# Nanobody replacements against a Streptomyces carrier domain-containing protein

The target was a carrier domain-containing protein from Streptomyces, possibly represented here by a single domain. Its site combined helices and loops, with exposed hydrophobic side chains among polar and acidic ones.

Target sequence: MCEGSPDLFDKGRPAVVGSSRESGAEAEGTSRVAAPHVSTESASSADRVVDVVLSVVAEVTGAGPHRLTDNFYEFGGTSLDAIRICLRVGRELGLDVTPETLLDSDDLGAFASAVASAMDAAVDAR

Starting nanobody sequence: EVQLVESGGGLVQAGGSLRLSCAASGRTSGIRFMGWFRQAPGKERTFVARITWKKGTTYYADSVKGRFTISRDNAKNTVYLQMNSLKPEDTAIYYCAAMAFTEDGILTDYWGQGTQVTVSS

Predicted complex (target, then binder):
């Protein structure tokens, strides 16, 4: 039961998300870390965005693993899938990701690049 | 509201060709993609081809690459699917689809009624 909210026309995915929330664990590299320097910092935000995008798409579509050259619409994706992908990616990365961003992207790599650019812009606006 | 009307289906021998048309009407300014899906007897609906509304970028399922071509006539708000080198496994109901934003900004799918394509061996 998960989510699925008010959309009864979507396939009832086996939503295992019952009670757990997604704890964004992607950035907590070490367990208790306060490590002052992580050796992957130079590309970490773009790499993290790619990882989040691929993970979310696999979860929403129930298929995978995907490649950055894969196209959202070749999976038979619906408008609800697009909305779910964008909401979850945005939640995991702490920014507002709209379905327009996914739909204007020719593949998952372009989507990840657009999200990474939006994330960098949000940091610069602080 | 977008309304989609397909035409062009029919019976054809293997190796033959058909051209499907899908005319969009209503509030077409919100359309971001149009395309074609198909459903073979006893199977789930699968993606065939789509075209983006502004740039005209095309995407195809692997099973139809090289044989099918999607195109758009901007003046008529119509997309076409030219199907060449047809095989019996292309037999299906072909649905036109559009994905569009409503005036309130809600992303929505629209579907036509479907047109039957039957490829005899």
């Amino acid at each position: 039961m998960c989510e699925g909210s008010p959309d009864l026309f979507d396939k009832g995915r086996p939503a295992v998300v019952g009670s757990s929330r997604e704890s964004g664990a992607e950035a907590e590299g070490t367990s208790r870390v306060a490590a002052p320097h992580v050796s992957t910092e130079s590309a970490s935000s773009a790499d993290r965005v790619v990882d989040v995008v691929l993970s979310v798409v696999a979860e929403v579509t129930g298929a995978g693993p995907h490649r950055l050259t894969d196209n959202f619409y070749e999976f038979g994706g619906t408008s609800l899938d697009a909305i779910r992908i964008c909401l979850r990616v945005g939640r995991e990365l702490g920014l507002d990701v709209t379905p327009e961003t996914l739909l204007d992207s020719d593949d998952l790599g372009a989507f990840a690049s657009a999200v990474a650019s939006a994330m960098d812009a949000a940091v610069d606006a602080r | 509201e977008v309304q989609l009307v397909e035409s062009g289906g029919g019976l054809v021998q293997a190796g033959g060709s058909l051209r499907l048309s899908c005319a969009a009407s209503g509030r077409t300014s919100g359309i971001r993609f149009m395309g074609w899906f198909r459903q073979a007897p006893g199977k789930e609906r699968t993606f065939v081809a789509r075209i983006t509304w502004k740039k005209g970028t095309t995407y195809y399922a692997d099973s139809v690459k090289g044989r099918f071509t999607i195109s758009r006539d901007n003046a008529k708000n119509t997309v076409y699917l030219q199907m060449n080198s047809l095989k019996p496994e292309d037999t299906a109901i072909y649905y036109c689809a559009a994905m569009a934003f409503t005036e309130d900004g809600i992303l929505t799918d629209y579907w036509g009624q479907g047109t039957q394509v039957t490829v005899s061996s």

Numbering runs sequentially along each chain and follows no antibody scheme. All structures and binding outcomes were computed, not measured.

Initially, binder F33, F47 and R50 lay against target Y73, while binder F33, M99, F101 and L107 gathered around target L103. Binder R32 formed salt bridges with target E100 and D104, and binder D109 hydrogen-bonded to target S79.

## T57N+D104G

As a variant of the starting nanobody, T57N+D104G was a stronger predicted binder and was carried forward. Neither binder position, 57 in CDR2 or 104 in CDR3, touched the target consistently before or after, so direct contacts did not explain the gain. The pose shifted, and removing a negative charge or loosening CDR3 with glycine may have helped against this acidic site.

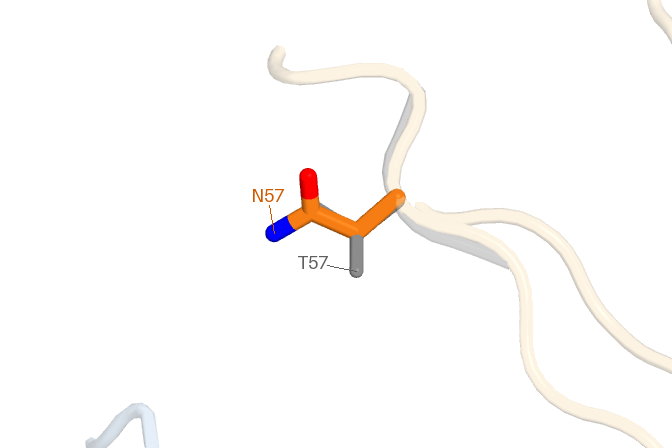
Close-up of T57N with no target residue near enough to draw; throughout, old side chains are gray, new ones orange and target residues blue. The close-ups each come from a single predicted structure, whose polar contacts are dashed; only those that persist from model to model count as bonds in the text.

## R50I+Y59S+F101H

In the R50I+Y59S+F101H design, the binder's predicted hold was far weaker than in the best design so far, and no reliable pose emerged. In CDR2, R50 had hydrogen-bonded to the target backbone at Y73 and G77, and Y59 had rested on target N71, Y73 and E74. In CDR3, F101 had covered target P99, E100 and L103. Any of the replacements could have caused the loss.

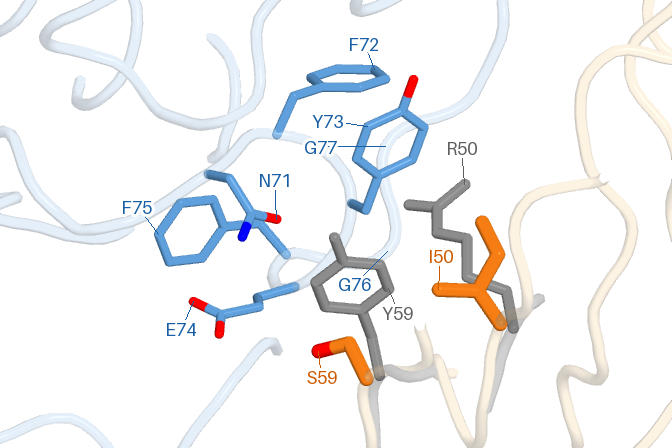
R50I+Y59S overlaid on the earlier pose, near target N71, Y73, E74 and G77.

## R50L+M99N

With R50L+M99N, binding was expected to fall sharply relative to the best design so far. The binder could not be placed with confidence. Leucine could not reproduce the hydrogen bonds from R50 to the target backbone, and asparagine was shorter and more polar than CDR3 M99, which had lain against target T78, S79 and L103. Either change may have mattered.

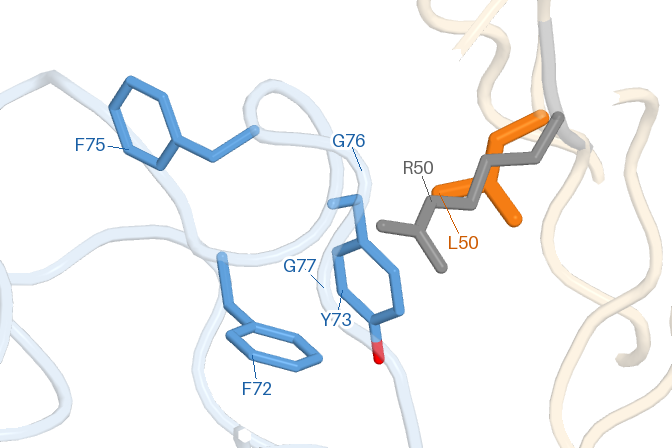
R50L overlaid on the earlier pose, near target Y73, G76 and G77.

## T108S+D109E

The T108S+D109E design was predicted to underperform the best design so far by a wide margin, and its pose was uncertain. Of these CDR3 residues, T108 had only grazed target S79, whereas D109 had contacted target T78 and hydrogen-bonded to the side chain and backbone of S79. Glutamate kept the charge, but its extra length may have disturbed that geometry.

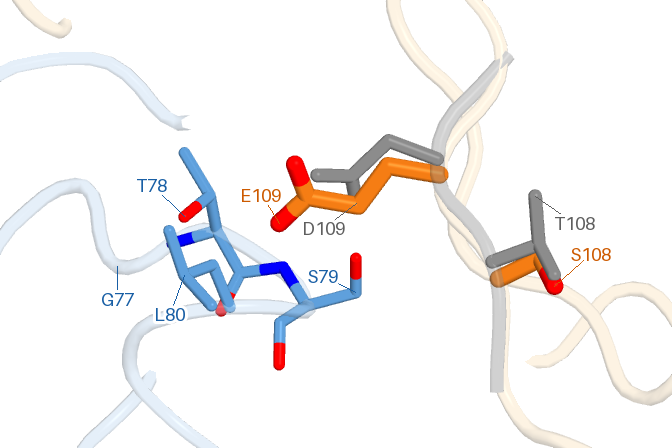
T108S+D109E overlaid on the earlier pose, near target T78, S79 and L80.

## R32Y+F33W+T52I

The R32Y+F33W+T52I design gained predicted affinity and became the best design so far. In CDR1, Y32 kept the contact with target L103 and exchanged a salt bridge to target D104 for a hydrogen bond. W33 and CDR2 I52 met target Y73, as their predecessors had, while binder F101 lost contact with target L103. Added hydrophobic surface may have helped, although no single replacement could be credited.

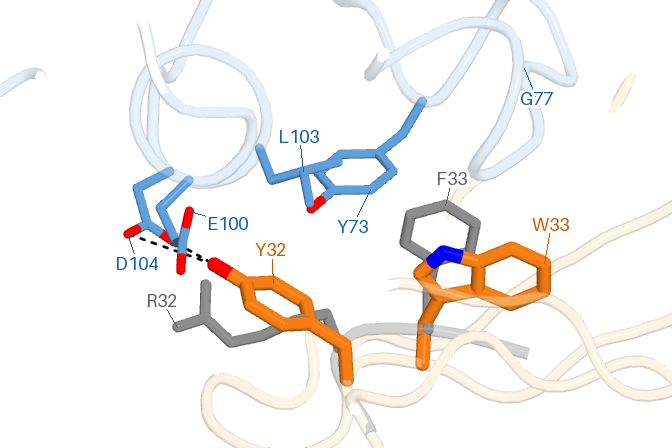
R32Y+F33W with target Y73, E100, L103 and D104.

## Y32F+L107Y

As a variant of the best design so far, Y32F+L107Y was a much weaker predicted binder, with no dependable pose. Phenylalanine lacked the hydroxyl of Y32, which had hydrogen-bonded to target D104. In CDR3, L107 had fitted against target S79, I83 and L103, where the bulkier tyrosine may have been hard to accommodate. This design did not separate the two effects.

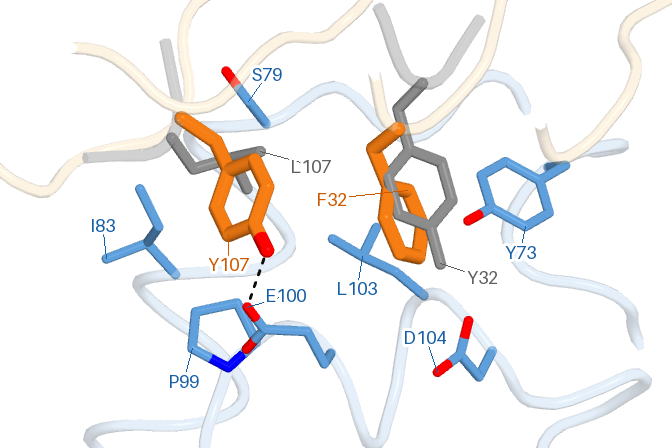
Y32F+L107Y with target S79, I83, L103 and D104.

## W33A

In the W33A design, the binder's modelled hold on the target was stronger, and the replacement was kept. Tryptophan had leaned on target Y73, which alanine scarcely reached. Binder M99 now met Y73, binder K65 formed a salt bridge with target E74, and the binder backbone bonded to target S79 through T108 instead of D109. Binder R50 lost its bond to the Y73 backbone and its contact with target G76. Removing the large ring may have let neighboring residues settle more favorably.

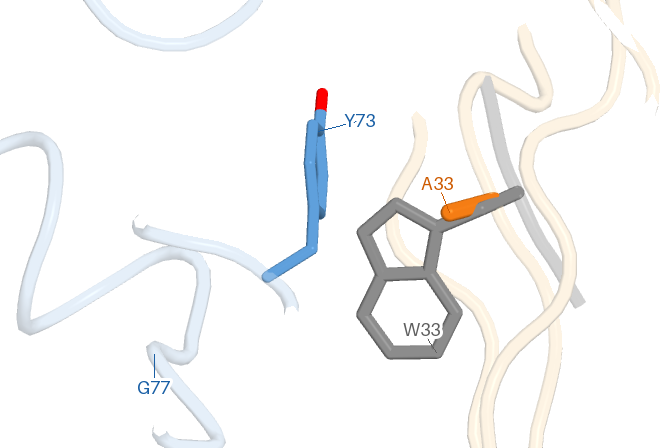
W33A with target Y73 and G77.

## Y32L+L107A

With Y32L+L107A, binding was expected to drop far below that of the best design so far. Binder L32 only brushed target L103 and made no bond to target D104. Binder A107 lost the leucine's contact with L103 and hardly reached target S79 and I83, and the salt bridge from binder K65 also disappeared. Poorer coverage of target L103 was a plausible cause.

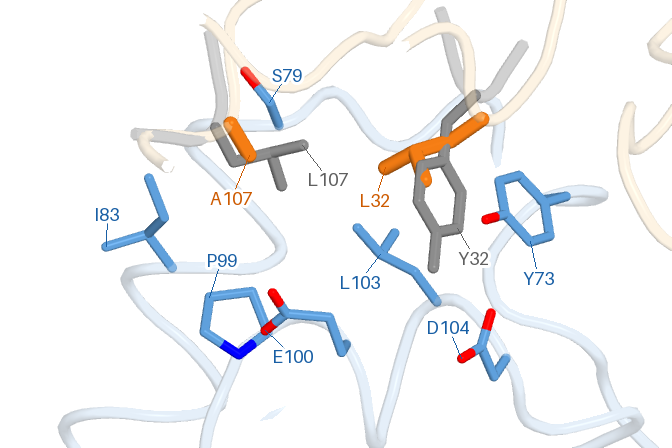
Y32L+L107A with target S79, I83, L103 and D104.

## K55T+L107D

In the prediction, K55T+L107D greatly underperformed the best design so far and gave no trustworthy pose. In CDR2, threonine removed the charge that had paired K55 with target D106. Aspartate put a negative charge where binder L107 had touched target S79 and L103. Both replacements made the binder more negative, which probably suited this acidic surface poorly.

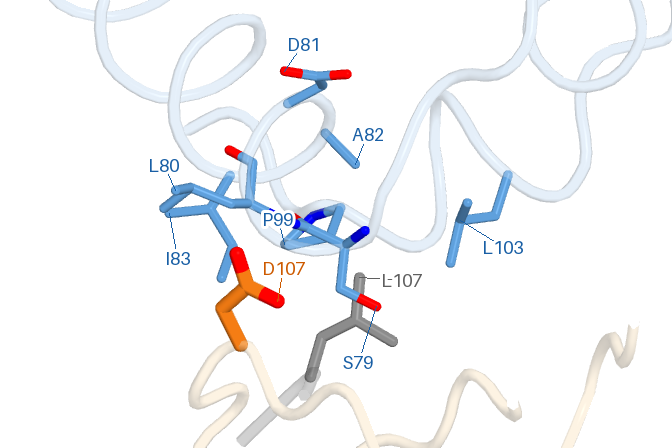
L107D overlaid on the earlier pose, near target S79, D81, I83 and L103.

## Y32A+F101L

The Y32A+F101L design lost predicted affinity relative to the best design so far. Binder A32 retained neither the contact with target L103 nor the bond to target D104, whereas binder L101 still met target E100. The contacts therefore pointed toward the missing ring at position 32, although its effect was not isolated.

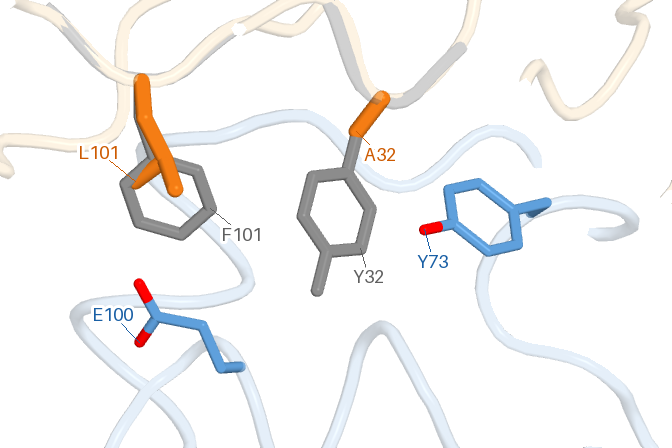
Y32A+F101L near target Y73 and E100, with the old binder overlaid on the new pose.

## R50T

R50T alone made a far weaker predicted binder than the best design so far. Threonine still touched target Y73 but lost arginine's hydrogen bond to the backbone of target G77. The salt bridge between binder K65 and target E74 was also lost. Contact with Y73 was apparently insufficient without arginine's reach, charge or hydrogen-bond donors.

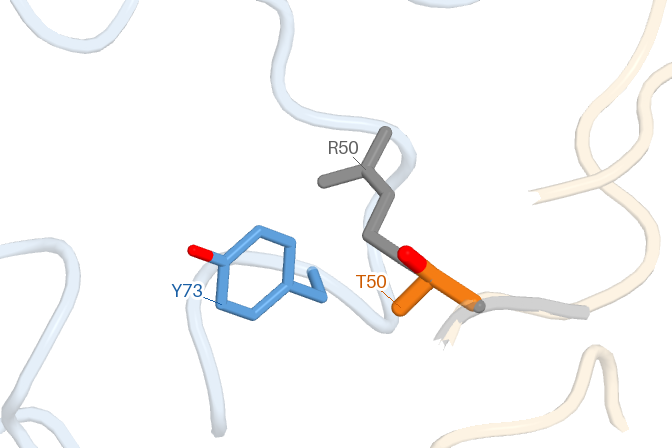
R50T near target Y73, with the old binder overlaid on the new pose.

## Y32S+D109S

In the Y32S+D109S design, the computed hold was much weaker than in the best design so far, and the pose was unresolved. Serine was probably too small to replace binder Y32 against target L103 and D104. At binder position 109, it removed a carboxylate that had bonded to target S79 and the backbone of S79 and L80.

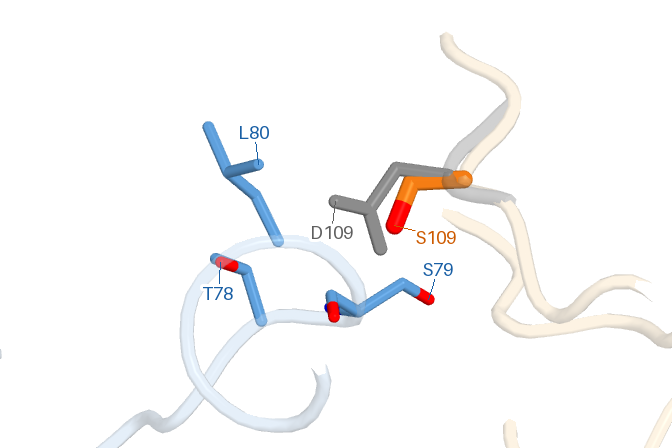
D109S overlaid on the earlier pose, near target T78, S79 and L80.

## R50N+L107Y

With R50N+L107Y, binding was expected to decrease steeply relative to the best design so far. Binder N50 stayed against target Y73 but lost the bond to target G77. Binder Y107 left target S79, spread over I83, P99, E100 and L103, and hydrogen-bonded to E100. This broader contact did not rescue a design lacking R50, and the tyrosine may have carried its own cost.

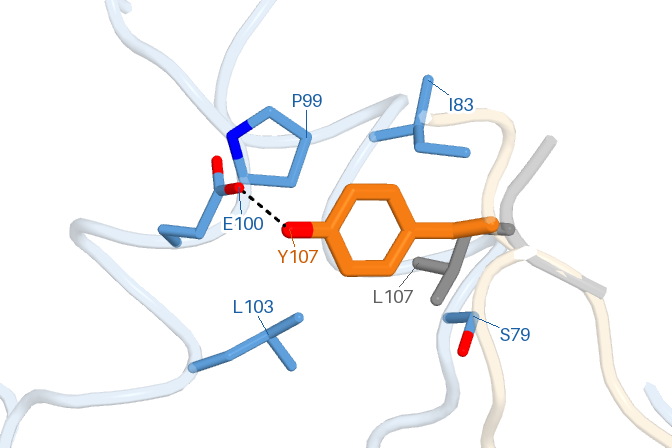
L107Y near target I83, P99, E100 and L103, with the old binder overlaid on the new pose.

## R50D

R50D was predicted to perform far below the best design so far, and no credible pose was found. Aspartate could not donate arginine's hydrogen bond to the backbone of target G77, and it offered less surface to target Y73. The reversed charge may also have been repelled by the acidic site.

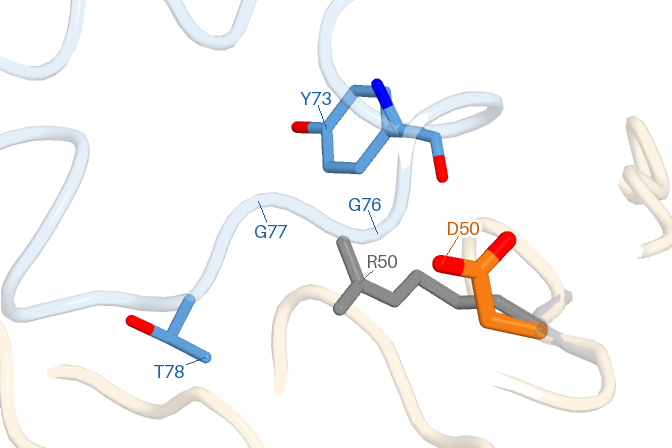
R50D overlaid on the earlier pose, near target Y73, G76 and G77.

## M99Y+D109S

The M99Y+D109S design lost much of the predicted affinity of the best design so far and could not be placed reliably. Flexible binder M99 had fitted among target Y73, T78, S79 and L103, where a rigid ring may have been too bulky. D109S again removed the carboxylate facing target S79 and L80, so either replacement could have been responsible.

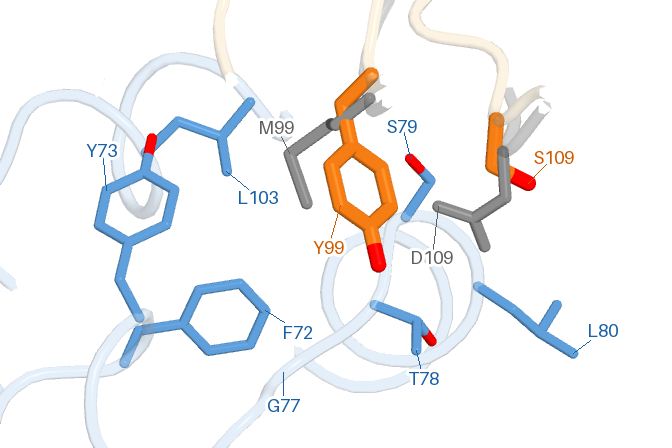
M99Y+D109S overlaid on the earlier pose, near target Y73, T78, S79 and L103.

## F101H+L107V+D109E

As a variant of the best design so far, F101H+L107V+D109E was a far weaker predicted binder. Binder H101 added a hydrogen bond to target E100, but the shorter V107 kept only target L103. Binder E109 still bonded to target S79 but no longer to L80, and binder Y32 lost its bond to target D104. Even conservative changes in length appeared to upset the fit of CDR3.

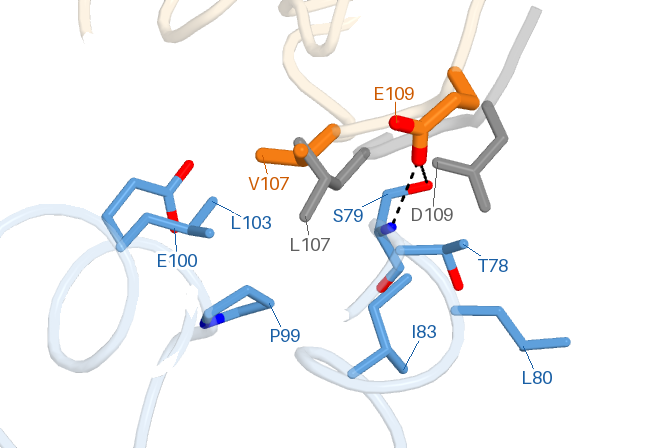
L107V+D109E with target T78, S79, L80 and L103.

## Y32F+Y59L

In the Y32F+Y59L design, the predicted hold was stronger than in the best design so far, and both replacements were kept. Binder F32 lay against target E100 and L103 without bonding to D104. Binder L59 still touched target N71 and Y73, gave up the hydrogen bond to N71, and exchanged contact with E74 for D106.

The pose shifted, and binder R50 released target G77 to bond with Y73 and the backbone of L103. Binder K55 paired with target D104, while binder F47 and I52 lost contact with target G76 and Y73, respectively. The gain may have come from this rearrangement. It also suggested that L107Y had been the main liability in Y32F+L107Y, although the surrounding sequence differed.

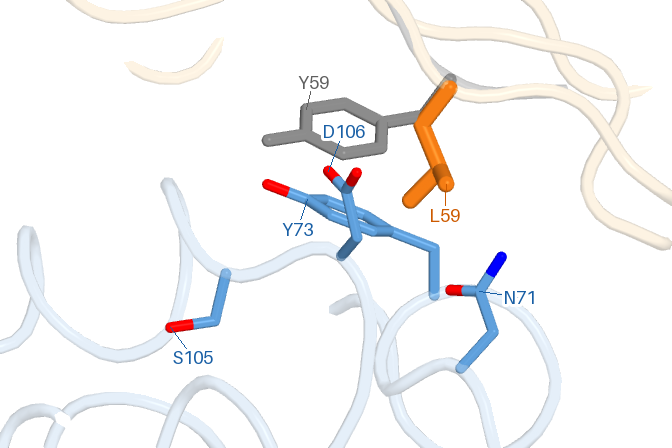
Y59L near target N71, Y73, S105 and D106, with the old binder overlaid on the new pose.

## R32F+F33A+T52I+T57N+Y59L+D104G

The best design overall carried these accumulated replacements. It was predicted to bind far better than the starting nanobody, and its interface was modelled with confidence.

Final sequence: EVQLVESGGGLVQAGGSLRLSCAASGRTSGIFAMGWFRQAPGKERTFVARIIWKKGNTLYADSVKGRFTISRDNAKNTVYLQMNSLKPEDTAIYYCAAMAFTEGGILTDYWGQGTQVTVSS

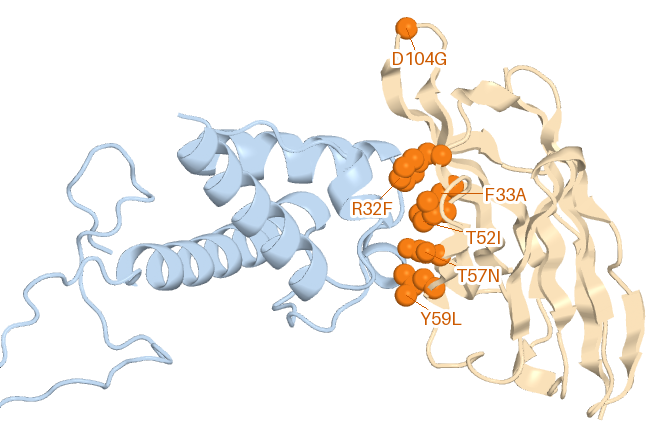
The final complex, with the target pale blue, the binder pale orange and side chains that differ from the start shown as orange spheres.

The predictions favored a binder that covered target Y73 and L103 with hydrophobic side chains and met the nearby acids with positive charge. The clearest preference was for arginine at binder position 50, where threonine or aspartate alone caused a large predicted loss. In the final pose, R50 formed a salt bridge with target D106, and binder K55 formed one with target D104. Binder F47 and L59 added cover over target Y73.

In CDR3, the predictions favored flexible M99 between target Y73 and L103, medium-sized hydrophobic L107 against target S79, I83 and L103, and short, acidic D109 at target S79. Binder F101 remained against target E100. In CDR1, an aromatic residue at position 32 appeared to suit target L103 and needed no hydroxyl. These preferences were less certain because they came from combined replacements, whereas the advantage of alanine over tryptophan at binder position 33 was isolated.

The predictions argued against replacing binder R50, changing the length or charge of D109, making M99 polar or aromatic, or making L107 smaller, bulkier or acidic.